The target here is VapC, an archaeal ribonuclease that belongs to a family best known as the toxin half of bacterial and archaeal toxin–antitoxin pairs. The binder is a nanobody of 120 residues, numbered sequentially from its first residue. Outcomes in this text come from predicted interface scores, not measured affinities, and the structures are computed too.

Target sequence: MRVIDASVLVKYFAKESGWREVPRLIKEGVASVELIVKEVANALWKKVRAGEMEAEVALKLLEAIPRIVRIEPQAPLIPRAFEIALHHAITVYDAIYIALAESRRCELVTCDEGQARAAERVGVAILLL

Starting nanobody: QVQLQESGGGLVQAGGSLRLSCAASGRTDEILMEAWFRQTPGKEREFVAAILLELGYELYADSVKGRLTISRGNAKNTVSLQMNVLKPDDTAVYYCAAQVGGRNSGFDYWGQGTQVTVSS

Co-folded model of the target and the binder:
């Protein structure tokens, strides 16, 4: 079981370089928080506006997220995410994924070097894609 | 460098069924998603169904959910669209399409289309 942030799903759905690693991880089991759906939605919305993705396909991919990712409630994680955000000078949006990985003693998978560095400072094992 | 060939179209009475097939050839290992679209004269092409090949996850337009089923076919590199309880409004040219990694556009490769005609 690994925790993923939005950058991982965007890599897959938007066909970014290295996207083939993502379905392998999904088959092994991945979790995230509710925020991932909103973040992926915003990224795909930008792709649709740029003419890089069909709108209806983007919508159906968003509906698929909770079926391919285990979505955990984020409310119980907010106090710890807030502490992480304060102590490591990152946003609560970034810290919530780190808080989940910490609470489950899971590796955090991300495509974002800044997120990976933040997770390392917290003491969360990371896999940078 | 992917070629797609549809088959299985034809004439059917309302309430009937058809099974469309899409055979992919060429660099098929790079295909992320295969989809079916359809188009009637004077209207924009519309999404029907797709399958995320590696995951086997199926996506459906709301207008066809519950009546149409996309699946991997028995033959290698084949994707099928089972169409049940057909209505005259399902009359269209059906296109198979493929999304290949490393491109920024939606669907990179398209078949020539197969006609489905549903008579009352």
């Amino acid at each position: 079981m690994r925790v993923i942030d939005a950058s991982v799903l965007v890599k897959y759905f938007a066909k970014e370089s290295g996207w083939r690693e993502v379905p392998r991880l999904i088959k092994e089991g991945v979790a995230s928080v509710e925020l991932i759906v909103k973040e992926v939605a915003n990224a795909l919305w930008k792709k649709v506006r740029a003419g890089e993705m069909e709108a209806e396909v983007a919508l159906k991919l968003l509906e698929a997220i909770p079926r391919i990712v285990r979505i955990e409630p984020q409310a119980p994680l907010i106090p710890r995410a807030f502490e992480i955000a304060l102590h490591h000078a990152i946003t609560v949006y970034d810290a919530i994924y780190i808080a989940l990985a910490e609470s489950r003693r899971c590796e955090l998978v991300t495509c974002d070097e800044g997120q990976a560095r933040a997770a390392e400072r917290v003491g969360v094992a990371i896999l940078l894609l | 460098q992917v070629q797609l060939q549809e088959s299985g179209g034809g004439l059917v009475q309302a309430g009937g069924s058809l099974r469309l097939s899409c055979a992919a050839s060429g660099r098929t290992d790079e295909i992320l998603m295969e989809a079916w679209f359809r188009q009637t004269p004077g209207k924009e092409r519309e999404f029907v169904a797709a399958i995320l090949l590696e995951l086997g996850y199926e996506l459906y337009a709301d207008s066809v959910k519950g009546r149409l089923t996309i699946s991997r076919g028995n033959a290698k590199n084949t994707v099928s669209l089972q169409m049940n309880v057909l209505k005259p409004d399902d009359t269209a040219v059906y296109y198979c399409a493929a999304q290949v990694g490393g491109r920024n556009s939606g669907f990179d490769y398209w078949g020539q289309g197969t006609q489905v005609t549903v008579s009352s």

In the starting model, the nanobody lies across a patch of target helices and a neighboring loop. The greasy center comes mostly from the second binding loop, CDR2. There the binder's Leu55 nestles among the target's Tyr12, Pro23, Ile26, Lys27 and Ile68, while its Leu52 and Leu59 meet the target's Leu61, and its Tyr57 covers Ala64, Arg67 and Ile68. From CDR1, the binder's Leu32 rests against the target's Tyr12, Lys15 and Trp19, and its Met33 against Val57.

Charge frames this center. The patch is rich in lysine and arginine, and two binder acids form salt bridges with it: Asp62 with the target's Lys60, and Asp108 with Lys15. CDR3 curls around that same Lys15, largely through its backbone. One spot is less comfortable, as the binder's Lys65 sits near the target's Arg67, positive beside positive.

## Variant 1: G101R

The first swap, G101R, is predicted to diminish binding by a wide margin, so the starting design remained the current lead. Residue 101 is in CDR3, where the original glycine only grazed the target's Lys15 and Trp19. With arginine there, the model gave no placement that could be trusted, so the new contacts can't be read. A likely reason is size: a long side chain had to fit where there had been none.

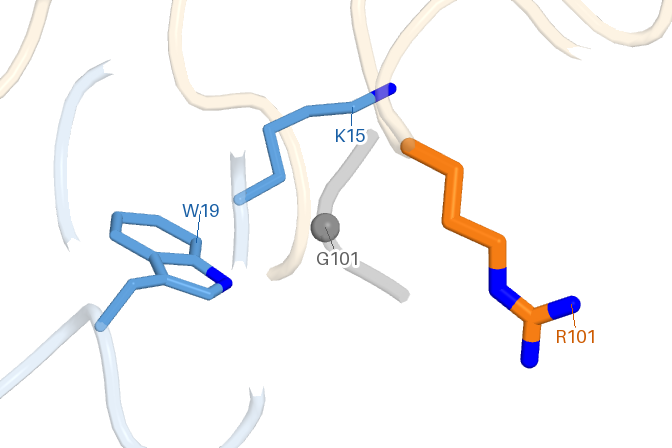
Close-up of G101R laid onto the earlier design's pose, with the old residue in gray, the new side chain in orange and the target's Lys15 and Trp19 in blue. Throughout, dashed lines are the polar contacts of just the one model drawn; only those that persist from model to model count as bonds in the text.

## Variant 2: N104K

N104K, also in CDR3, is superior by the score, and it became the current lead. Both the old asparagine and the new lysine made only light contact with the target's Glu52. What changed was the charge: lysine is positive and glutamate negative, so a mild attraction may have helped. No salt bridge was modelled, which keeps that explanation tentative.

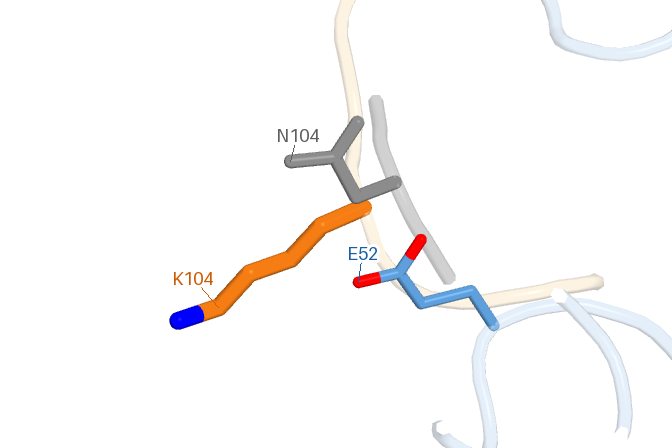
Close-up of N104K beside the target's Glu52.

## Variant 3: L55A

Cutting the central CDR2 leucine back to alanine, L55A, is predicted to destabilize the complex severely. The swap was dropped. Leu55 had been packed among the target's Tyr12, Pro23, Ile26, Lys27 and Ile68, more target residues than any other binder side chain reached. The alanine variant had no reliable modelled position. Alanine is probably too small to fill the space that leucine occupied.

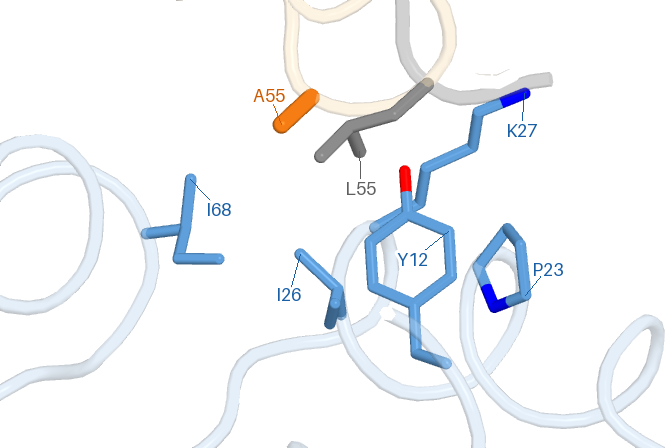
Close-up of L55A among the target's Tyr12, Pro23, Ile26, Lys27 and Ile68.

## Variant 4: L55W

The same position was then changed to tryptophan. L55W is computed to be strongly unfavorable, and the current lead kept its leucine. Here the side chain grew instead of shrinking, and again the model offered no dependable position in place of leucine's broad contact with the target. Tryptophan is greasy enough for the site, so its bulk is the likelier problem. Taken with L55A, this suggests a pocket that suits a side chain of leucine's size.

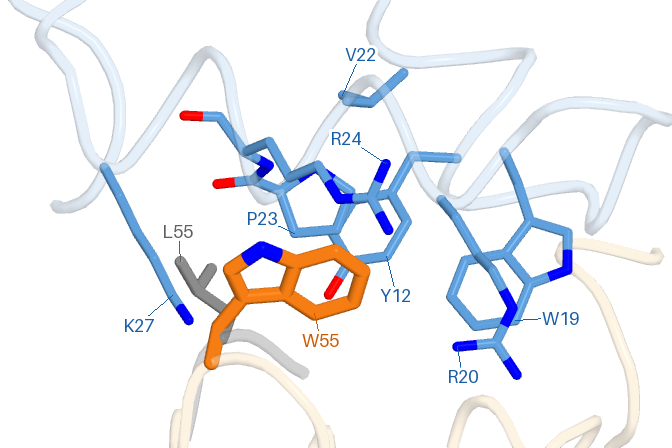
Close-up of L55W laid onto the earlier design's pose, with the target's Tyr12, Trp19, Arg20, Val22, Pro23, Arg24 and Lys27.

## Variant 5: E58P

With E58P, in CDR2, predicted affinity increases, and the swap was carried forward. Neither the old glutamate nor the new proline held a steady contact with the target. The one recorded change was elsewhere: the binder's Met33, in CDR1, now also rested against the target's Leu61. That is a small addition to the greasy center, but the contacts don't show how residue 58 brought it about, or whether it accounts for the gain.

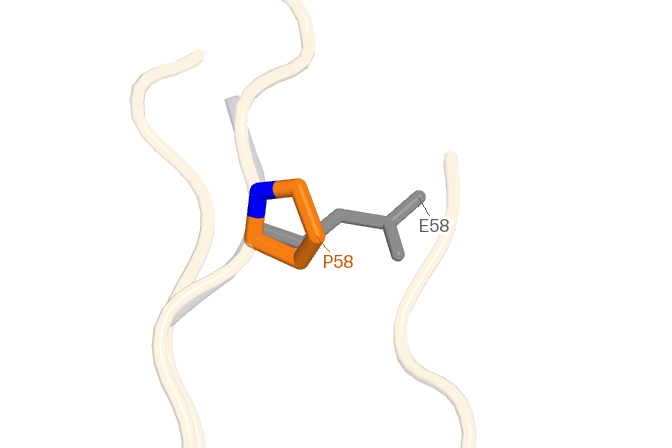
Close-up of E58P, where no target residue is close enough to be drawn.

## Variant 6: S105Q

S105Q left the predicted binding about where it was, and the current lead kept serine. This CDR3 residue reaches the target's Lys15 through a backbone hydrogen bond, and the bond was present with either side chain. Since the backbone makes the contact, a longer polar side chain probably had little to add or disturb.

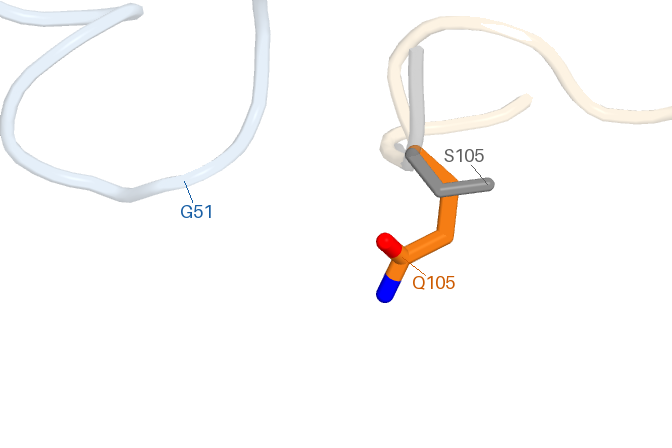
Close-up of S105Q near the target's Gly51.

## Variant 7: E30D

E30D, in CDR1, also scored about level with the current lead and was not adopted. The contacts did change. Glu30 had only brushed the target's Trp19, whereas Asp30 formed a salt bridge with the target's Arg20, and the binder's Glu54 came to rest against Trp19. On paper that looks like progress, yet the score hardly moved. One extra salt bridge at the rim may simply be worth little, since charged groups must give up water to pair.

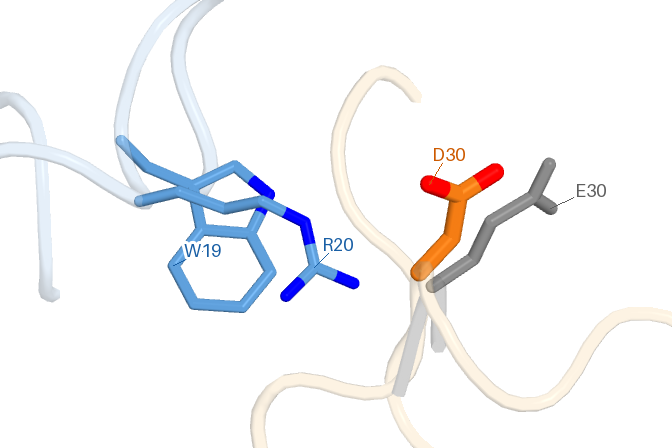
Close-up of E30D with the target's Trp19 and Arg20.

## Variant 8: L52I

L52I is far inferior by the score, so leucine stayed. In the current lead, the binder's Leu52 sat in CDR2 against the target's Leu61. With isoleucine, no trustworthy placement emerged. The two side chains are equally greasy and contain the same number of atoms, so the difference probably lies in shape: isoleucine branches closer to the backbone.

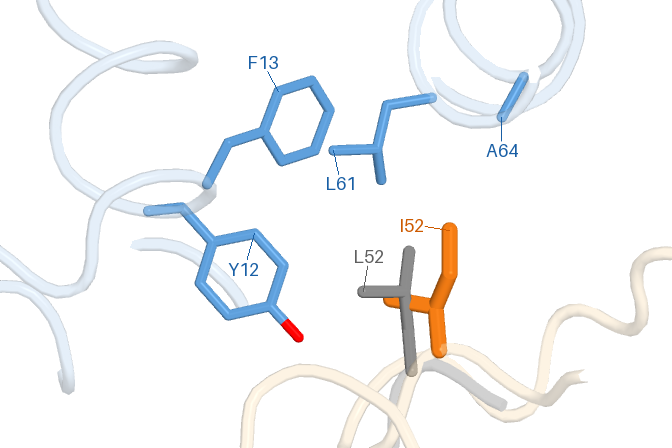
Close-up of L52I with the target's Tyr12, Phe13, Leu61 and Ala64.

## Variant 9: S105G

Removing the side chain at residue 105 altogether, with S105G, made no real difference to predicted affinity. The current lead was unchanged. The backbone hydrogen bond to the target's Lys15 survived here as well. Glutamine and glycine could hardly differ more in size, so the side chain at this position appears to matter little.

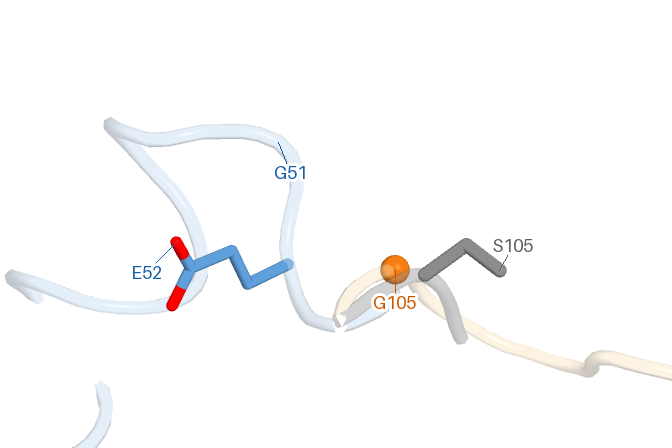
Close-up of S105G near the target's Gly51 and Glu52.

## Variant 10: E30N and S105K

Two swaps came together here, E30N in CDR1 and S105K in CDR3. The pair is predicted to stabilize the complex, and both were carried into the current lead. Asn30 formed a hydrogen bond with the target's Trp19, which Glu30 had only skimmed. Lys105 kept the backbone hydrogen bond to Lys15 that serine had made. The new bond makes E30N a plausible contributor, but the two swaps weren't separated, so neither can claim the gain.

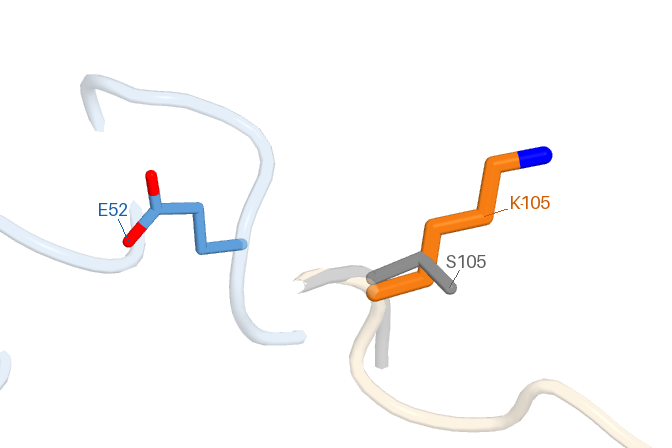
Close-up of S105K near the target's Glu52.

## Variant 11: I31R and G101Q

I31R, in CDR1, and G101Q, in CDR3, were tried as a pair, and together they are predicted to diminish binding. Neither was kept. Arg31 touched the target's Trp19 as lightly as Ile31 had. Gln101 did much more than glycine, resting against the target's Ser17 and Trp19 and hydrogen bonding to Trp19. The binder's Phe107 also gained contact with Val57.

Against this, Asn30 lost its hydrogen bond to Trp19, and the binder's Glu54 lost its salt bridge with Lys27. The new contacts may have come at the expense of those established ones, though the pair doesn't reveal which swap was responsible.

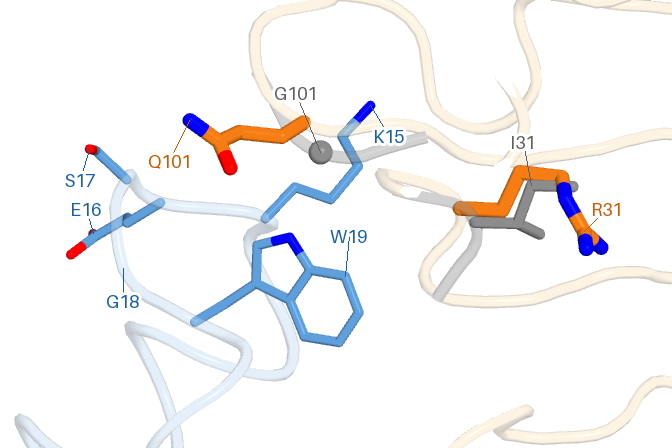
Close-up of G101Q and I31R with the target's Lys15, Glu16, Ser17, Gly18 and Trp19.

## Variant 12: L32I and K104N

This variant combined L32I, in CDR1, with K104N, which restored the original asparagine in CDR3. By the score it was on a par with the current lead, which stayed as it was. Ile32 kept leucine's contacts with the target's Tyr12, Lys15 and Trp19. Asn104 still grazed Lys15 but no longer reached Glu52. Elsewhere, the binder's Leu52 gained contact with Tyr12, and Asp108 formed a salt bridge with Lys15.

The swaps may each be nearly neutral, or they may offset each other. Either way, the benefit of lysine at 104 looks less certain in this later setting.

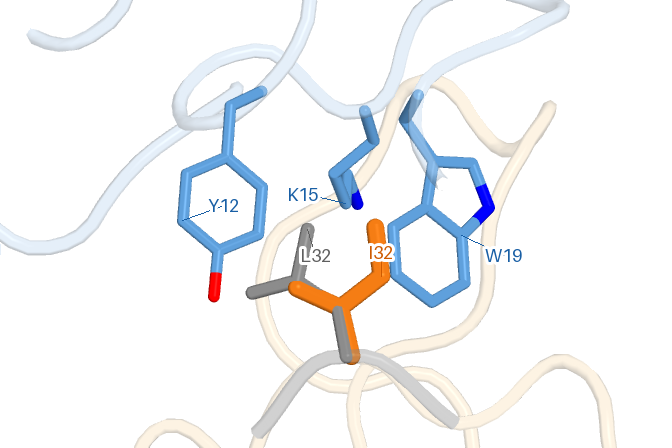
Close-up of L32I with the target's Tyr12, Lys15 and Trp19.

## Variant 13: E54D

Shortening the CDR2 acid with E54D brought no clear change in predicted binding, and glutamate was retained. Glu54 had rested against the target's Pro23 and formed a salt bridge with Lys27. Asp54 kept Pro23, added Trp19, and moved its salt bridge to Arg20, while its backbone hydrogen bonded to Lys27. The target offers more than one positive partner here, which may be why either acid serves.

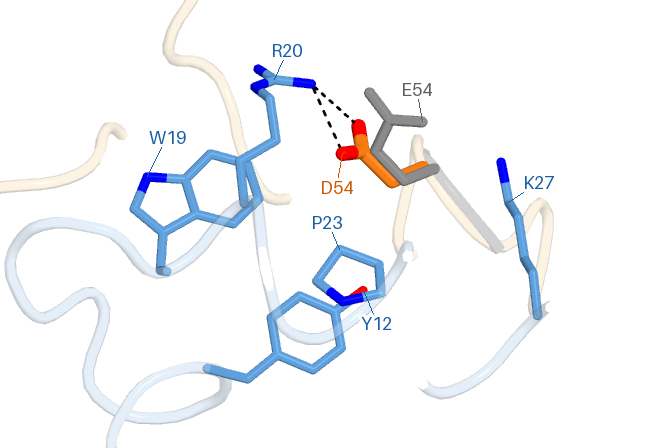
Close-up of E54D with the target's Tyr12, Trp19, Arg20, Pro23 and Lys27.

## Variant 14: K105Q

K105Q replaced one of the two residues introduced with E30N and S105K, and the score stayed essentially flat. The current lead kept lysine. The backbone hydrogen bond to the target's Lys15 was again intact. Lysine's charge therefore seems unnecessary at 105, which fits the earlier results there. It also makes E30N the likelier source of the paired gain, although E30N was never tested alone.

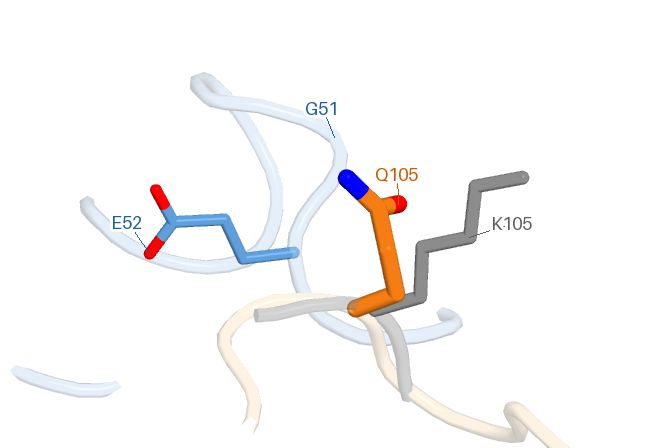
Close-up of K105Q near the target's Gly51 and Glu52.

## Variant 15: Y57I and G106L

Y57I, in CDR2, and G106L, in CDR3, are computed to be unfavorable as a pair, and neither was carried forward. Tyr57 had covered the target's Ala64, Arg67 and Ile68, but Ile57 reached only the last two. Gly106 had made backbone hydrogen bonds to Lys15 and Glu52; Leu106 instead lay against Met53 and Glu54.

Other losses were Asn30's hydrogen bond to Trp19 and Leu55's contact with Ile68. There were gains too: Pro58 made a backbone hydrogen bond to Arg67, Val100 made one to Lys15, and Asp108 formed a salt bridge with Lys15. Lost coverage by the smaller residue at 57 may be part of the answer, but the two swaps can't be told apart.

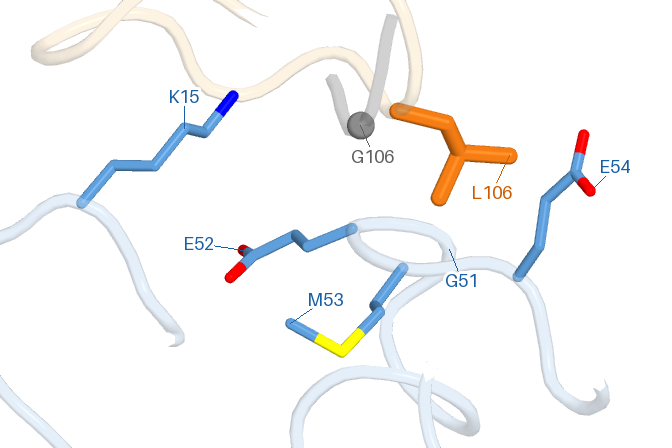
Close-up of G106L with the target's Lys15, Gly51, Glu52, Met53 and Glu54.

## Variant 16: L52I, revisited

L52I was tried again, now on the updated lead, and predicted affinity decreases sharply. Leucine stayed once more. This time the pose was readable: Ile52 touched the target's Tyr12 as well as Leu61, where Leu52 had met only Leu61. Val100 gained a backbone hydrogen bond to Lys15, while Gln99 lost its contact with that residue. The tally of contacts doesn't explain so large a drop. A poorer fit of the branched side chain remains a reasonable guess.

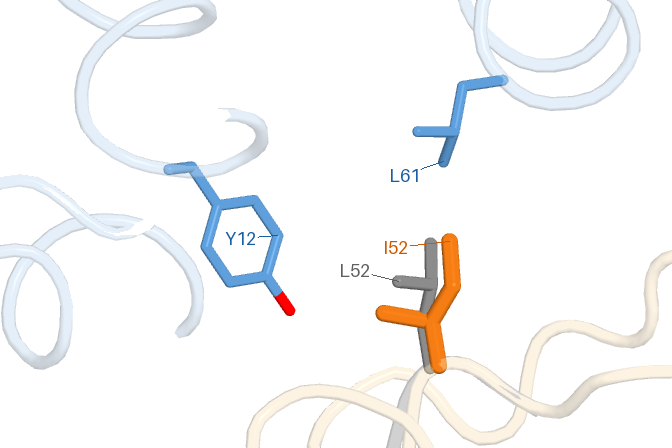
Close-up of L52I on the updated lead, with the target's Tyr12 and Leu61.

## Variant 17: Q99L

Q99L, in CDR3, is predicted neither to boost nor to weaken binding noticeably, and glutamine was kept. Both side chains rested against the target's Lys15, though the variant lost the backbone hydrogen bond from the binder's Gly106 to that lysine. Leucine can lie along the greasy part of lysine's chain much as glutamine does, which may explain the tie.

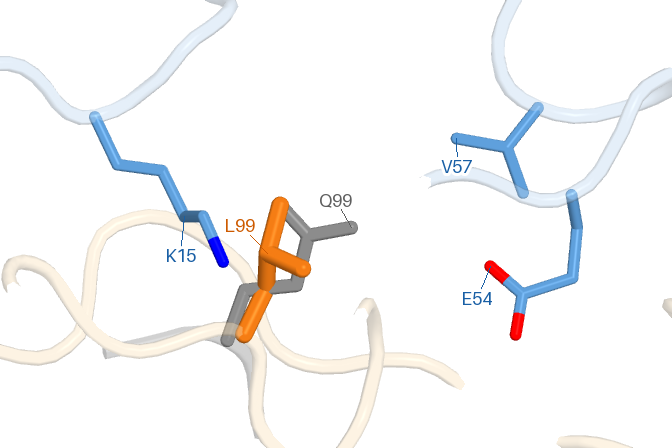
Close-up of Q99L with the target's Lys15, Glu54 and Val57.

## The best design

The best design overall is the lead that emerged from the E30N and S105K variant. It carries four swaps relative to the start: E30N, E58P, N104K and S105K. Its predicted improvement over the starting design is large.

Final nanobody: QVQLQESGGGLVQAGGSLRLSCAASGRTDNILMEAWFRQTPGKEREFVAAILLELGYPLYADSVKGRLTISRGNAKNTVSLQMNVLKPDDTAVYYCAAQVGGRKKGFDYWGQGTQVTVSS

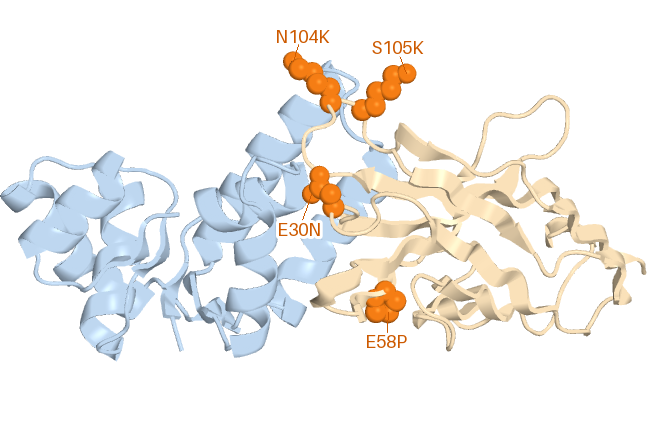
The whole final complex, with the target in pale blue, the binder in pale orange and the side chains that differ from the start shown as orange spheres.

## What this target wants from a binder

The predictions favor a greasy CDR2 center of closely defined shape. Position 55 wants leucine, since both alanine and tryptophan were far worse. Position 52 also wants leucine, as isoleucine failed there in two versions of the lead. Tyrosine at 57 gives broad coverage of the target's Ala64, Arg67 and Ile68, and the one variant that replaced it scored worse, though a second swap came with it. At 32, leucine and isoleucine made the same contacts. Met33 and Leu59 complete the greasy surface but were never varied.

Around that center, acids suit the target's positive charges. Either glutamate or aspartate works at 54, and Asp62, though untested, pairs with Lys60. At position 30, asparagine's hydrogen bond to Trp19 looks useful but isn't proven alone.

In CDR3, much of the hold on Lys15 comes from the backbone. Position 105 accepted serine, glutamine, glycine or lysine, and 99 took glutamine or leucine. Lysine at 104 helped at first, but a later paired variant leaves its value open. Proline at 58 is favored for reasons the contacts don't show.

The thing to avoid is bulk at glycine 101. Arginine there was far worse, and glutamine appeared in a losing pair despite making new contacts. Replacing Gly106 is also a risk, though it was tried only alongside Y57I. More broadly, extra contacts didn't reliably bring a better score, so the predictions favor protecting the well-fitted center before adding to the edge.